The target is a Death-on-curing family protein from Bacillaceae.

Target sequence: MKIESLRPEHIRMFHDMALKEFGGLPGEHEPSLIDSLAYKPFQIYNFGGHTYEPYPGLFMKAAVYMHTLSSNQYFVDGNKRTAYITAASFLELNGYVVVISDWELYFASKLVANKKWSLETLAGWLEINSVPESQYTEDMEPSKETLLQLYKEYIDLLNELEIQEILTEEEVEERKELQKLLDDMQ

Starting binder: MKKEEKEEIIIERLEDFLKKENSGSSIKEFFKALRAAAKRFGKIGILQDIIDYFEEKIFNSNESYEEALEALILLLRFFFRRSRIRR

In silico complex, binder last:
């Protein structure tokens, strides 16, 4: 089955919506970067008659959108929010639903941005937390194992940021809420 | 009718709209129906902002309206599903 790419205009509209929902300043540092990003997951290289596809498969391609946007400042603000909206929307375009809230998706974007998750880790995480649209029901939730692992990794990140003296007040509150959730889940 | 059932009807109608050959008048009628649905059920988070943004994008810009309509569907699905998953 052919995988459909996003277009640059889709990503820009997702960014506009991310700013409306979550705030931040508009703008792109270099507009050509969004143009290139739209097709980055679909790159193919030919070397001496051999074809190499660096990002094979649907979930690897979704991860490329999310990892690239999370890790770079293509936009002035809203990069992490745009990252997970773009990946989830790409999967929707291709008949898959990510069964993870935007709260947990944001944590994943933060883990990627802070180099805690590789591209391959993100791809696997998206795959295990997605279902075909035909199988989706509105009462679906992520597995307990998925949430426990994510919350523990995110708390570990916040502890590291505290040691570096760059933990925000919002992140202090997030850590408190997550610790309560972990305690209740175990 | 529950909020989520109405949201699903909106998405289904938009998808059906995209499958048909469309004129500018058909698109205007769709946005009228979308606004009427949003009004009857009040503001449901980001729905009004999405409608305002995409109406401007489609009717007041030089960009292809097909890309804007596709983005509209994707964003509606993203935010509607997230409102259900988030407790």
């Amino acid at each position: 089955m052919k995988i459909e790419s996003l277009r640059p205009e889709h990503i820009r509209m997702f960014h506009d919506m991310a700013l409306k929902e979550f705030g931040g300043l508009p703008g792109e540092h270099e507009p050509s970067l969004i143009d290139s990003l739209a097709y980055k997951p679909f790159q193919i290289y030919n070397f001496g008659g051999h074809t190499y596809e660096p990002y094979p498969g649907l979930f690897m391609k979704a991860a490329v959108y999310m990892h690239t946007l999370s890790s770079n400042q293509y936009f002035v603000d809203g990069n992490k929010r745009t990252a997970y909206i773009t990946a989830a929307s790409f999967l929707e375009l291709n008949g898959y639903v990510v069964v993870i809230s935007d709260w947990e998706l944001y944590f994943a974007s933060k883990l990627v941005a802070n180099k805690k998750w590789s591209l391959e880790t993100l791809a696997g995480w998206l795959e295990i937390n997605s279902v075909p649209e035909s199988q989706y029901t509105e009462d679906m939730e992520p597995s307990k194992e998925t949430l426990l692992q994510l919350y523990k990794e995110y708390i570990d990140l916040l502890n590291e940021l505290e040691i570096q003296e760059i933990l925000t007040e919002e992140e202090v509150e997030e850590r408190k809420e997550l610790q309560k959730l972990l305690d209740d889940m175990q | 009718m529950k909020k989520e059932e109405k949201e699903e009807i909106i998405i289904e109608r938009l998808e059906d709209f995209l499958k048909k050959e469309n004129s500018g008048s058909s698109i205007k009628e769709f946005f009228k129906a979308l606004r009427a649905a949003a009004k009857r059920f009040g503001k449901i988070g980001i729905l009004q902002d999405i409608i305002d943004y995409f109406e401007e994008k489609i009717f007041n810009s030089n960009e292809s309206y097909e890309e804007a309509l596709e983005a509209l569907i994707l964003l509606l699905r993203f935010f509607f599903r997230r409102s259900r998953i988030r407790r």

All structures and effects described here are predictions from a structural model, and none has been verified by experiment.

The first variant is L74N. In the binder's fourth helix, L74 nestles among target residues F14, S89, E92 and L93. Applied to this binder, the swap is predicted to be severely detrimental to binding. No reliable pose emerges, probably because a polar amide cannot reproduce leucine's fit against F14 and L93. The starting design remains the reference, the best design so far, on which each new variant is built.

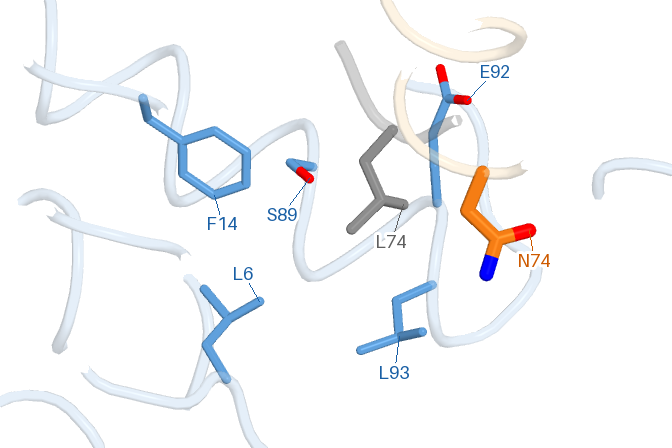
L74N beside target F14, S89, E92 and L93, with the old side chain gray, the new one orange and target residues blue. In every panel, a dashed line is a polar contact in that particular model; the discussion ignores those that don't recur across predictions.

Next, F78D is paired with R86Q. Binder F78, a helical turn along, lies against target Y84, I85 and A88, while R86 in the tail only grazes target D102. Owing to these swaps, the modelled complex weakens drastically and has no dependable pose. A carboxylate on a hydrophobic patch is the likelier culprit, though the two changes are not separated.

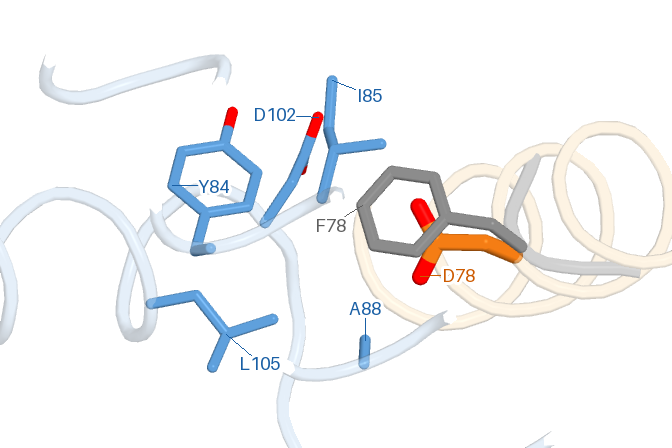
F78D laid onto the reference pose, near target Y84, I85, A88 and L105.

L75D changes a leucine in the same binder helix that rests on target F14 and M17. This variant loses a great deal of predicted affinity. It cannot be placed on the target with confidence, presumably because aspartate gives up nonpolar contact and is costly to strip of water.

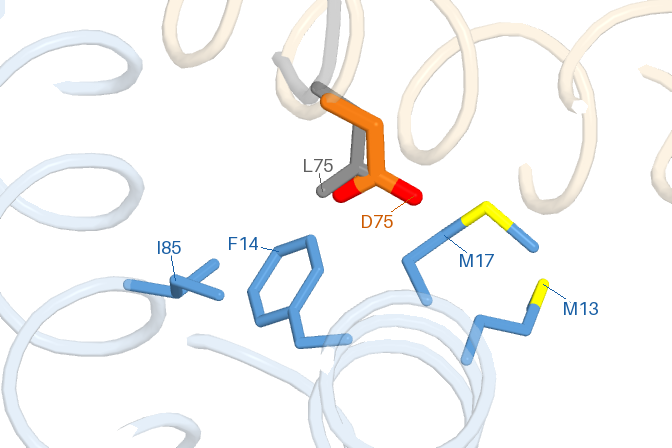
L75D superposed on the reference pose, with target M13, F14, M17 and I85.

L74S returns to the binder leucine facing target F14, S89, E92 and L93. Placed in the reference, it shifts predicted binding sharply for the worse. Again the pose is uncertain. Serine is small and polar, and would probably leave much of the leucine's space empty.

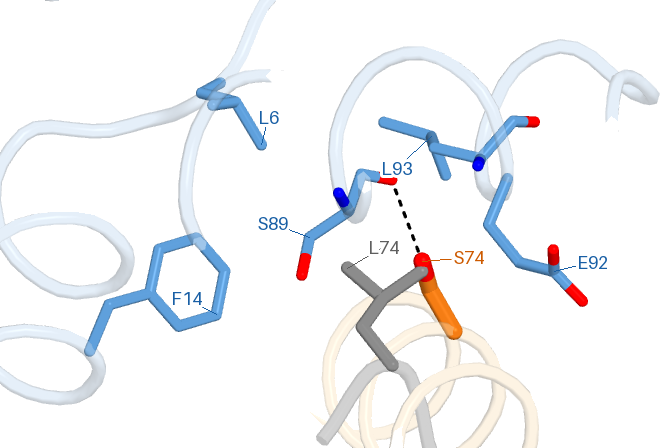
L74S among target L6, F14, S89, E92 and L93.

R82Y alters the far end of the fourth helix, where binder R82 hydrogen-bonds to the backbone of target V98 and I100 and leans on S101. The swap is predicted to be highly detrimental. Tyrosine touches target S101 and L105, but both backbone bonds disappear. Arginine's long reach and multiple donors seem to suit this stretch of main chain in a way that ring packing cannot replace.

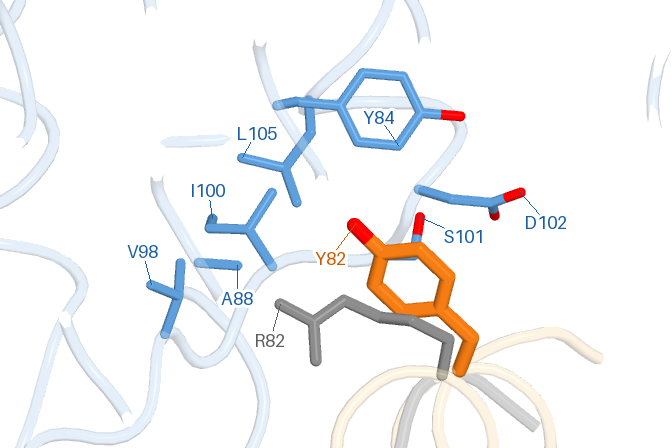
R82Y with target V98, I100, S101 and L105.

L74I puts an isomer in place of the binder leucine that contacts target F14, S89, E92 and L93. With this swap the computed complex weakens greatly, and no trustworthy pose is found. Since asparagine, serine and isoleucine all fare badly, the site appears to require leucine's shape as well as its hydrophobicity. Isoleucine branches closer to the backbone, which moves its bulk and makes it somewhat less comfortable in a helix.

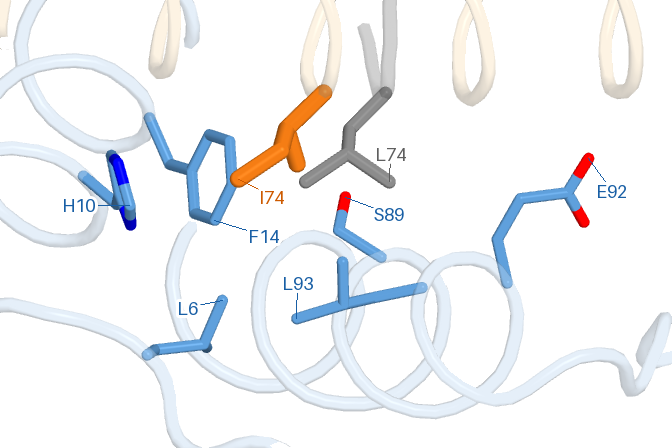
L74I next to target H10, F14, S89, E92 and L93.

E4V and E67D come together. In the binder's first helix, E4 lies against the like-charged target E138. In the fourth, E67 packs against target R7 and forms a salt bridge with it, but also sits near target E9. The double variant gains predicted affinity and becomes the reference. V4 still touches E138, D67 keeps the salt bridge without crowding E9, and binder R84 now meets E138. Relief of charge repulsion is a plausible explanation at either site, so neither swap can take sole credit.

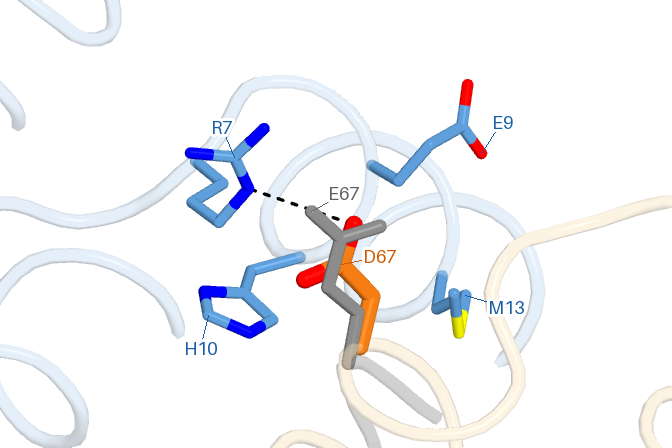
E67D with target R7, E9, H10 and M13.

D67L replaces the binder's new aspartate, the salt-bridge partner of target R7. In the reference, it leaves predicted binding about where it was. Leucine lies along target R7 and E9, and binder E63 picks up target M13, while binder A68 and E70 lose their packing against M13 and H10, respectively. The new contacts may simply offset the lost ones. D67 is retained.

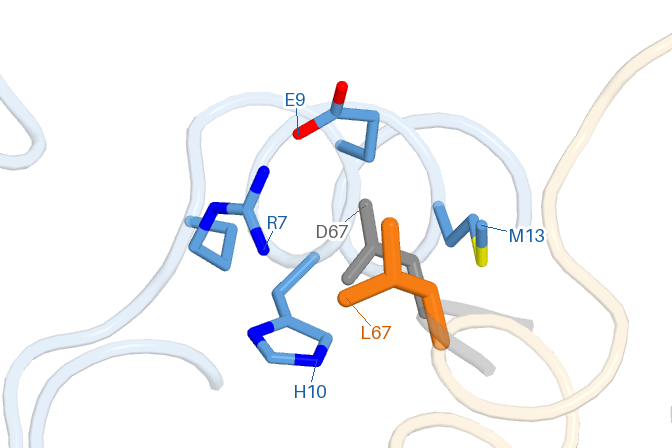
D67L with target R7, E9, H10 and M13.

A71L and L75M alter successive turns of the fourth helix, where binder A71 touches target M13, and L75 covers target F14 and M17. Together they are predicted to be very damaging. The pose shifts, with L71 on target H10 and M75 on M13 and F14. Binder F78 and F79 find new contacts, but V4, I46 and I50 lose theirs with target E138, E21 and M17. Larger or longer side chains may be levering the helix out of its seat, though the blame cannot be divided.

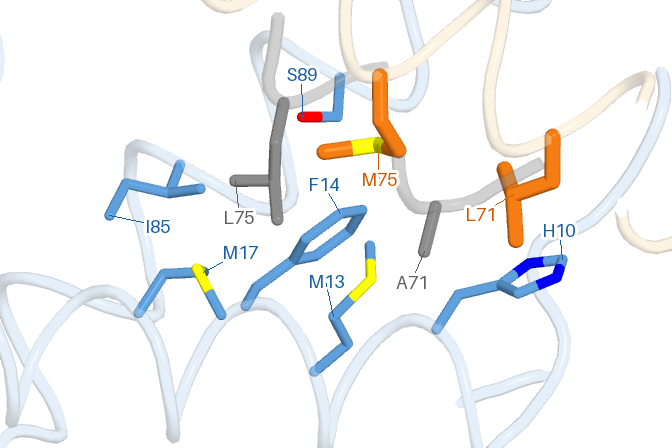
A71L and L75M facing target H10, M13, F14 and M17.

Another pair, V4P and A71K, changes the binder valine on target E138 and the alanine on target M13. As a result, the modelled complex weakens severely and lacks a well-defined pose. Lysine may be too large for position 71, in keeping with the previous variant, but proline could also disturb the first helix.

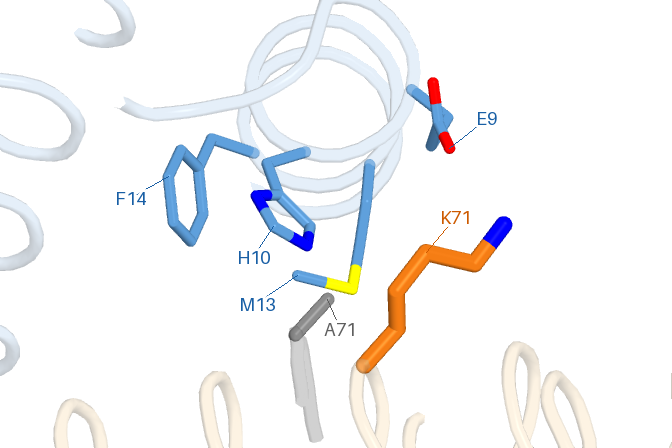
A71K near target E9, H10, M13 and F14.

L75T is combined with R87K. Binder L75 sits on target F14 and M17, and the terminal R87 lies against target W103. This variant suffers a large loss of predicted affinity. T75 keeps M17 but loses F14, and K87 has no lasting partner. Binder R84 gains a salt bridge to target E138, yet binder I46, D49 and A68 all lose packing. Every replacement of L75 has accompanied a steep drop, suggesting that leucine fits especially well, although only aspartate was tested alone.

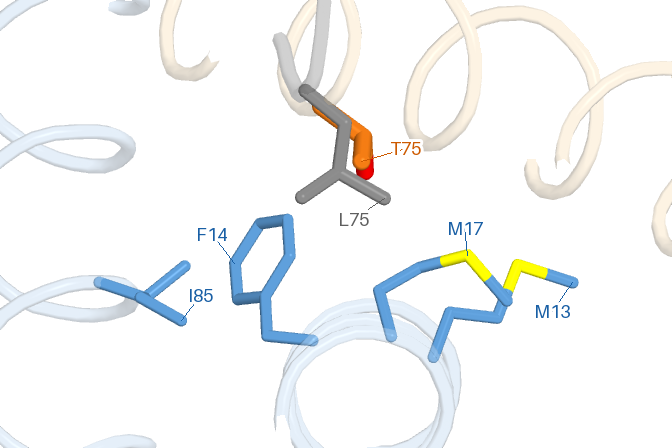
L75T with target M13, F14, M17 and I85.

R77G removes a side chain from the binder's fourth helix that lies across target E92 and forms salt bridges with E92 and E133. Introduced into the reference, it shifts predicted binding unfavorably, though less than the swaps at L74. Glycine scarcely reaches E92, and binder E15 now sits near the like-charged E133. The arginine probably helps neutralize this acidic patch, and glycine may also loosen the helix.

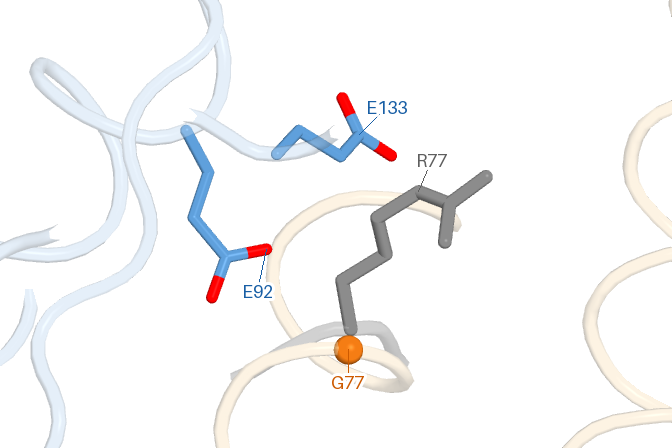
R77G opposite target E92 and E133.

I50A trims a residue in the binder's third helix that presses on target M17. The swap is predicted to be beneficial and is carried into the reference. Alanine only brushes M17, while binder F79 gains contact with target F22, and binder E63 with target E9. The salt bridge from R77 to target E133 is lost. Less bulk here may let the neighboring residues settle more closely onto the target.

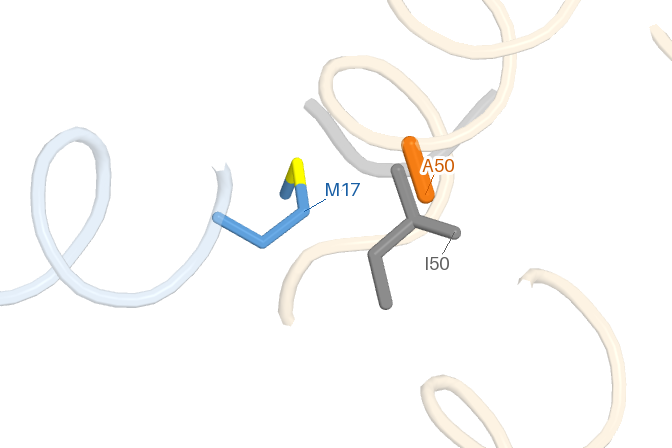
I50A beside target M17.

F30L lies in the binder's second helix, where F30 makes no consistent contact with the target. Owing to this swap, the computed complex strengthens, and the variant becomes the reference. Leucine has no regular target partner either, so the contacts do not explain the gain.

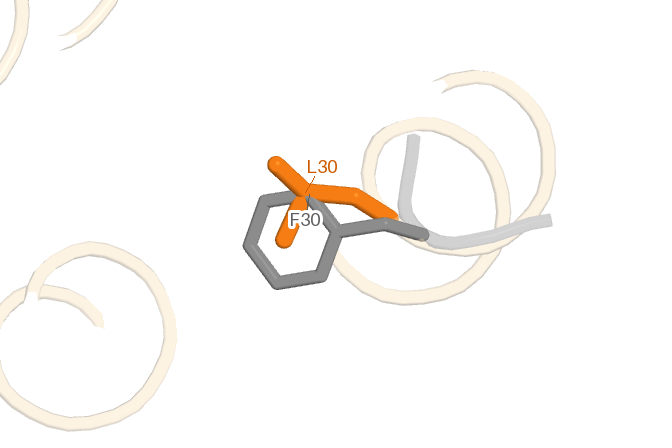
F30L, with no target residue near enough to be drawn.

I85R changes the binder's tail, where I85 rests on target V99, I100 and S101. The variant loses predicted affinity, so isoleucine stays. Arginine finds no stable contact, probably because a flexible, charged side chain prefers solvent to this largely nonpolar stretch.

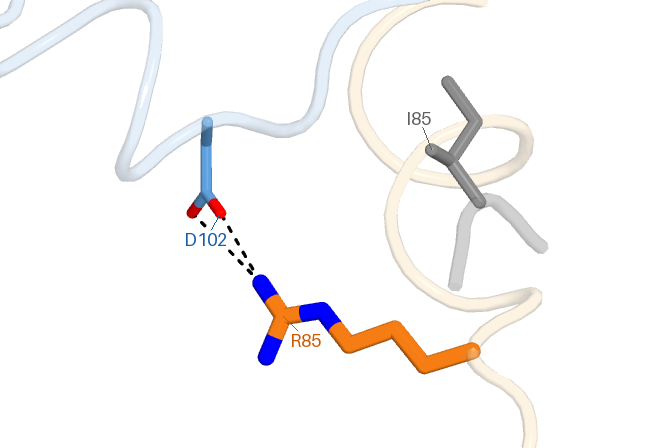
I85R near target D102, with the earlier binder laid onto the new pose.

The best design overall carries E4V, E67D, I50A and F30L, and is predicted to bind far better than the starting binder.

Final binder: MKKVEKEEIIIERLEDFLKKENSGSSIKELFKALRAAAKRFGKIGILQDAIDYFEEKIFNSNESYEDALEALILLLRFFFRRSRIRR

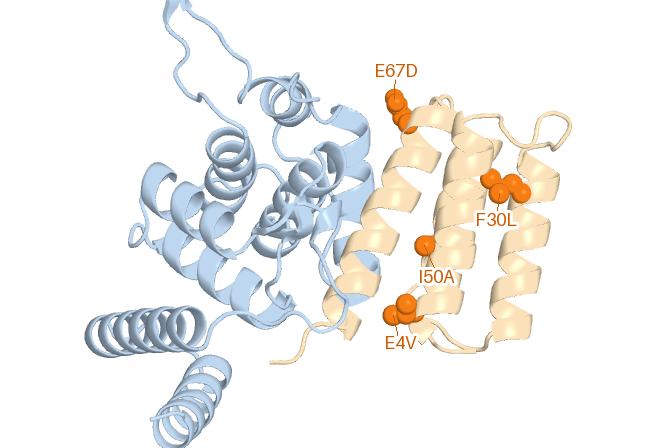
The whole final complex, with the target pale blue, the binder pale orange and side chains that differ from the start as orange spheres.

The predictions favor a binder whose fourth helix presents a closely fitted hydrophobic face: leucine at 74 against target F14 and L93, leucine at 75 against F14 and M17, and probably phenylalanine at 78 over Y84, I85 and A88, with a small residue at 71. Around that core they favor arginine at 82 for the backbone of target V98 and I100, arginine at 77 for the acidic patch at E92, and a nonpolar residue at 85 for V99 and I100.

The modelled gains lie outside this core, in alanine at binder position 50, leucine at 30, and the pairing of V4 with D67, which appears to ease repulsion from target E138 and E9. Position 67 also tolerates leucine. The changes to avoid, on these predictions, are polar or charged residues on the hydrophobic contacts, loss of R77 or R82, probably extra bulk at 71, and even a conservative change of shape at 74.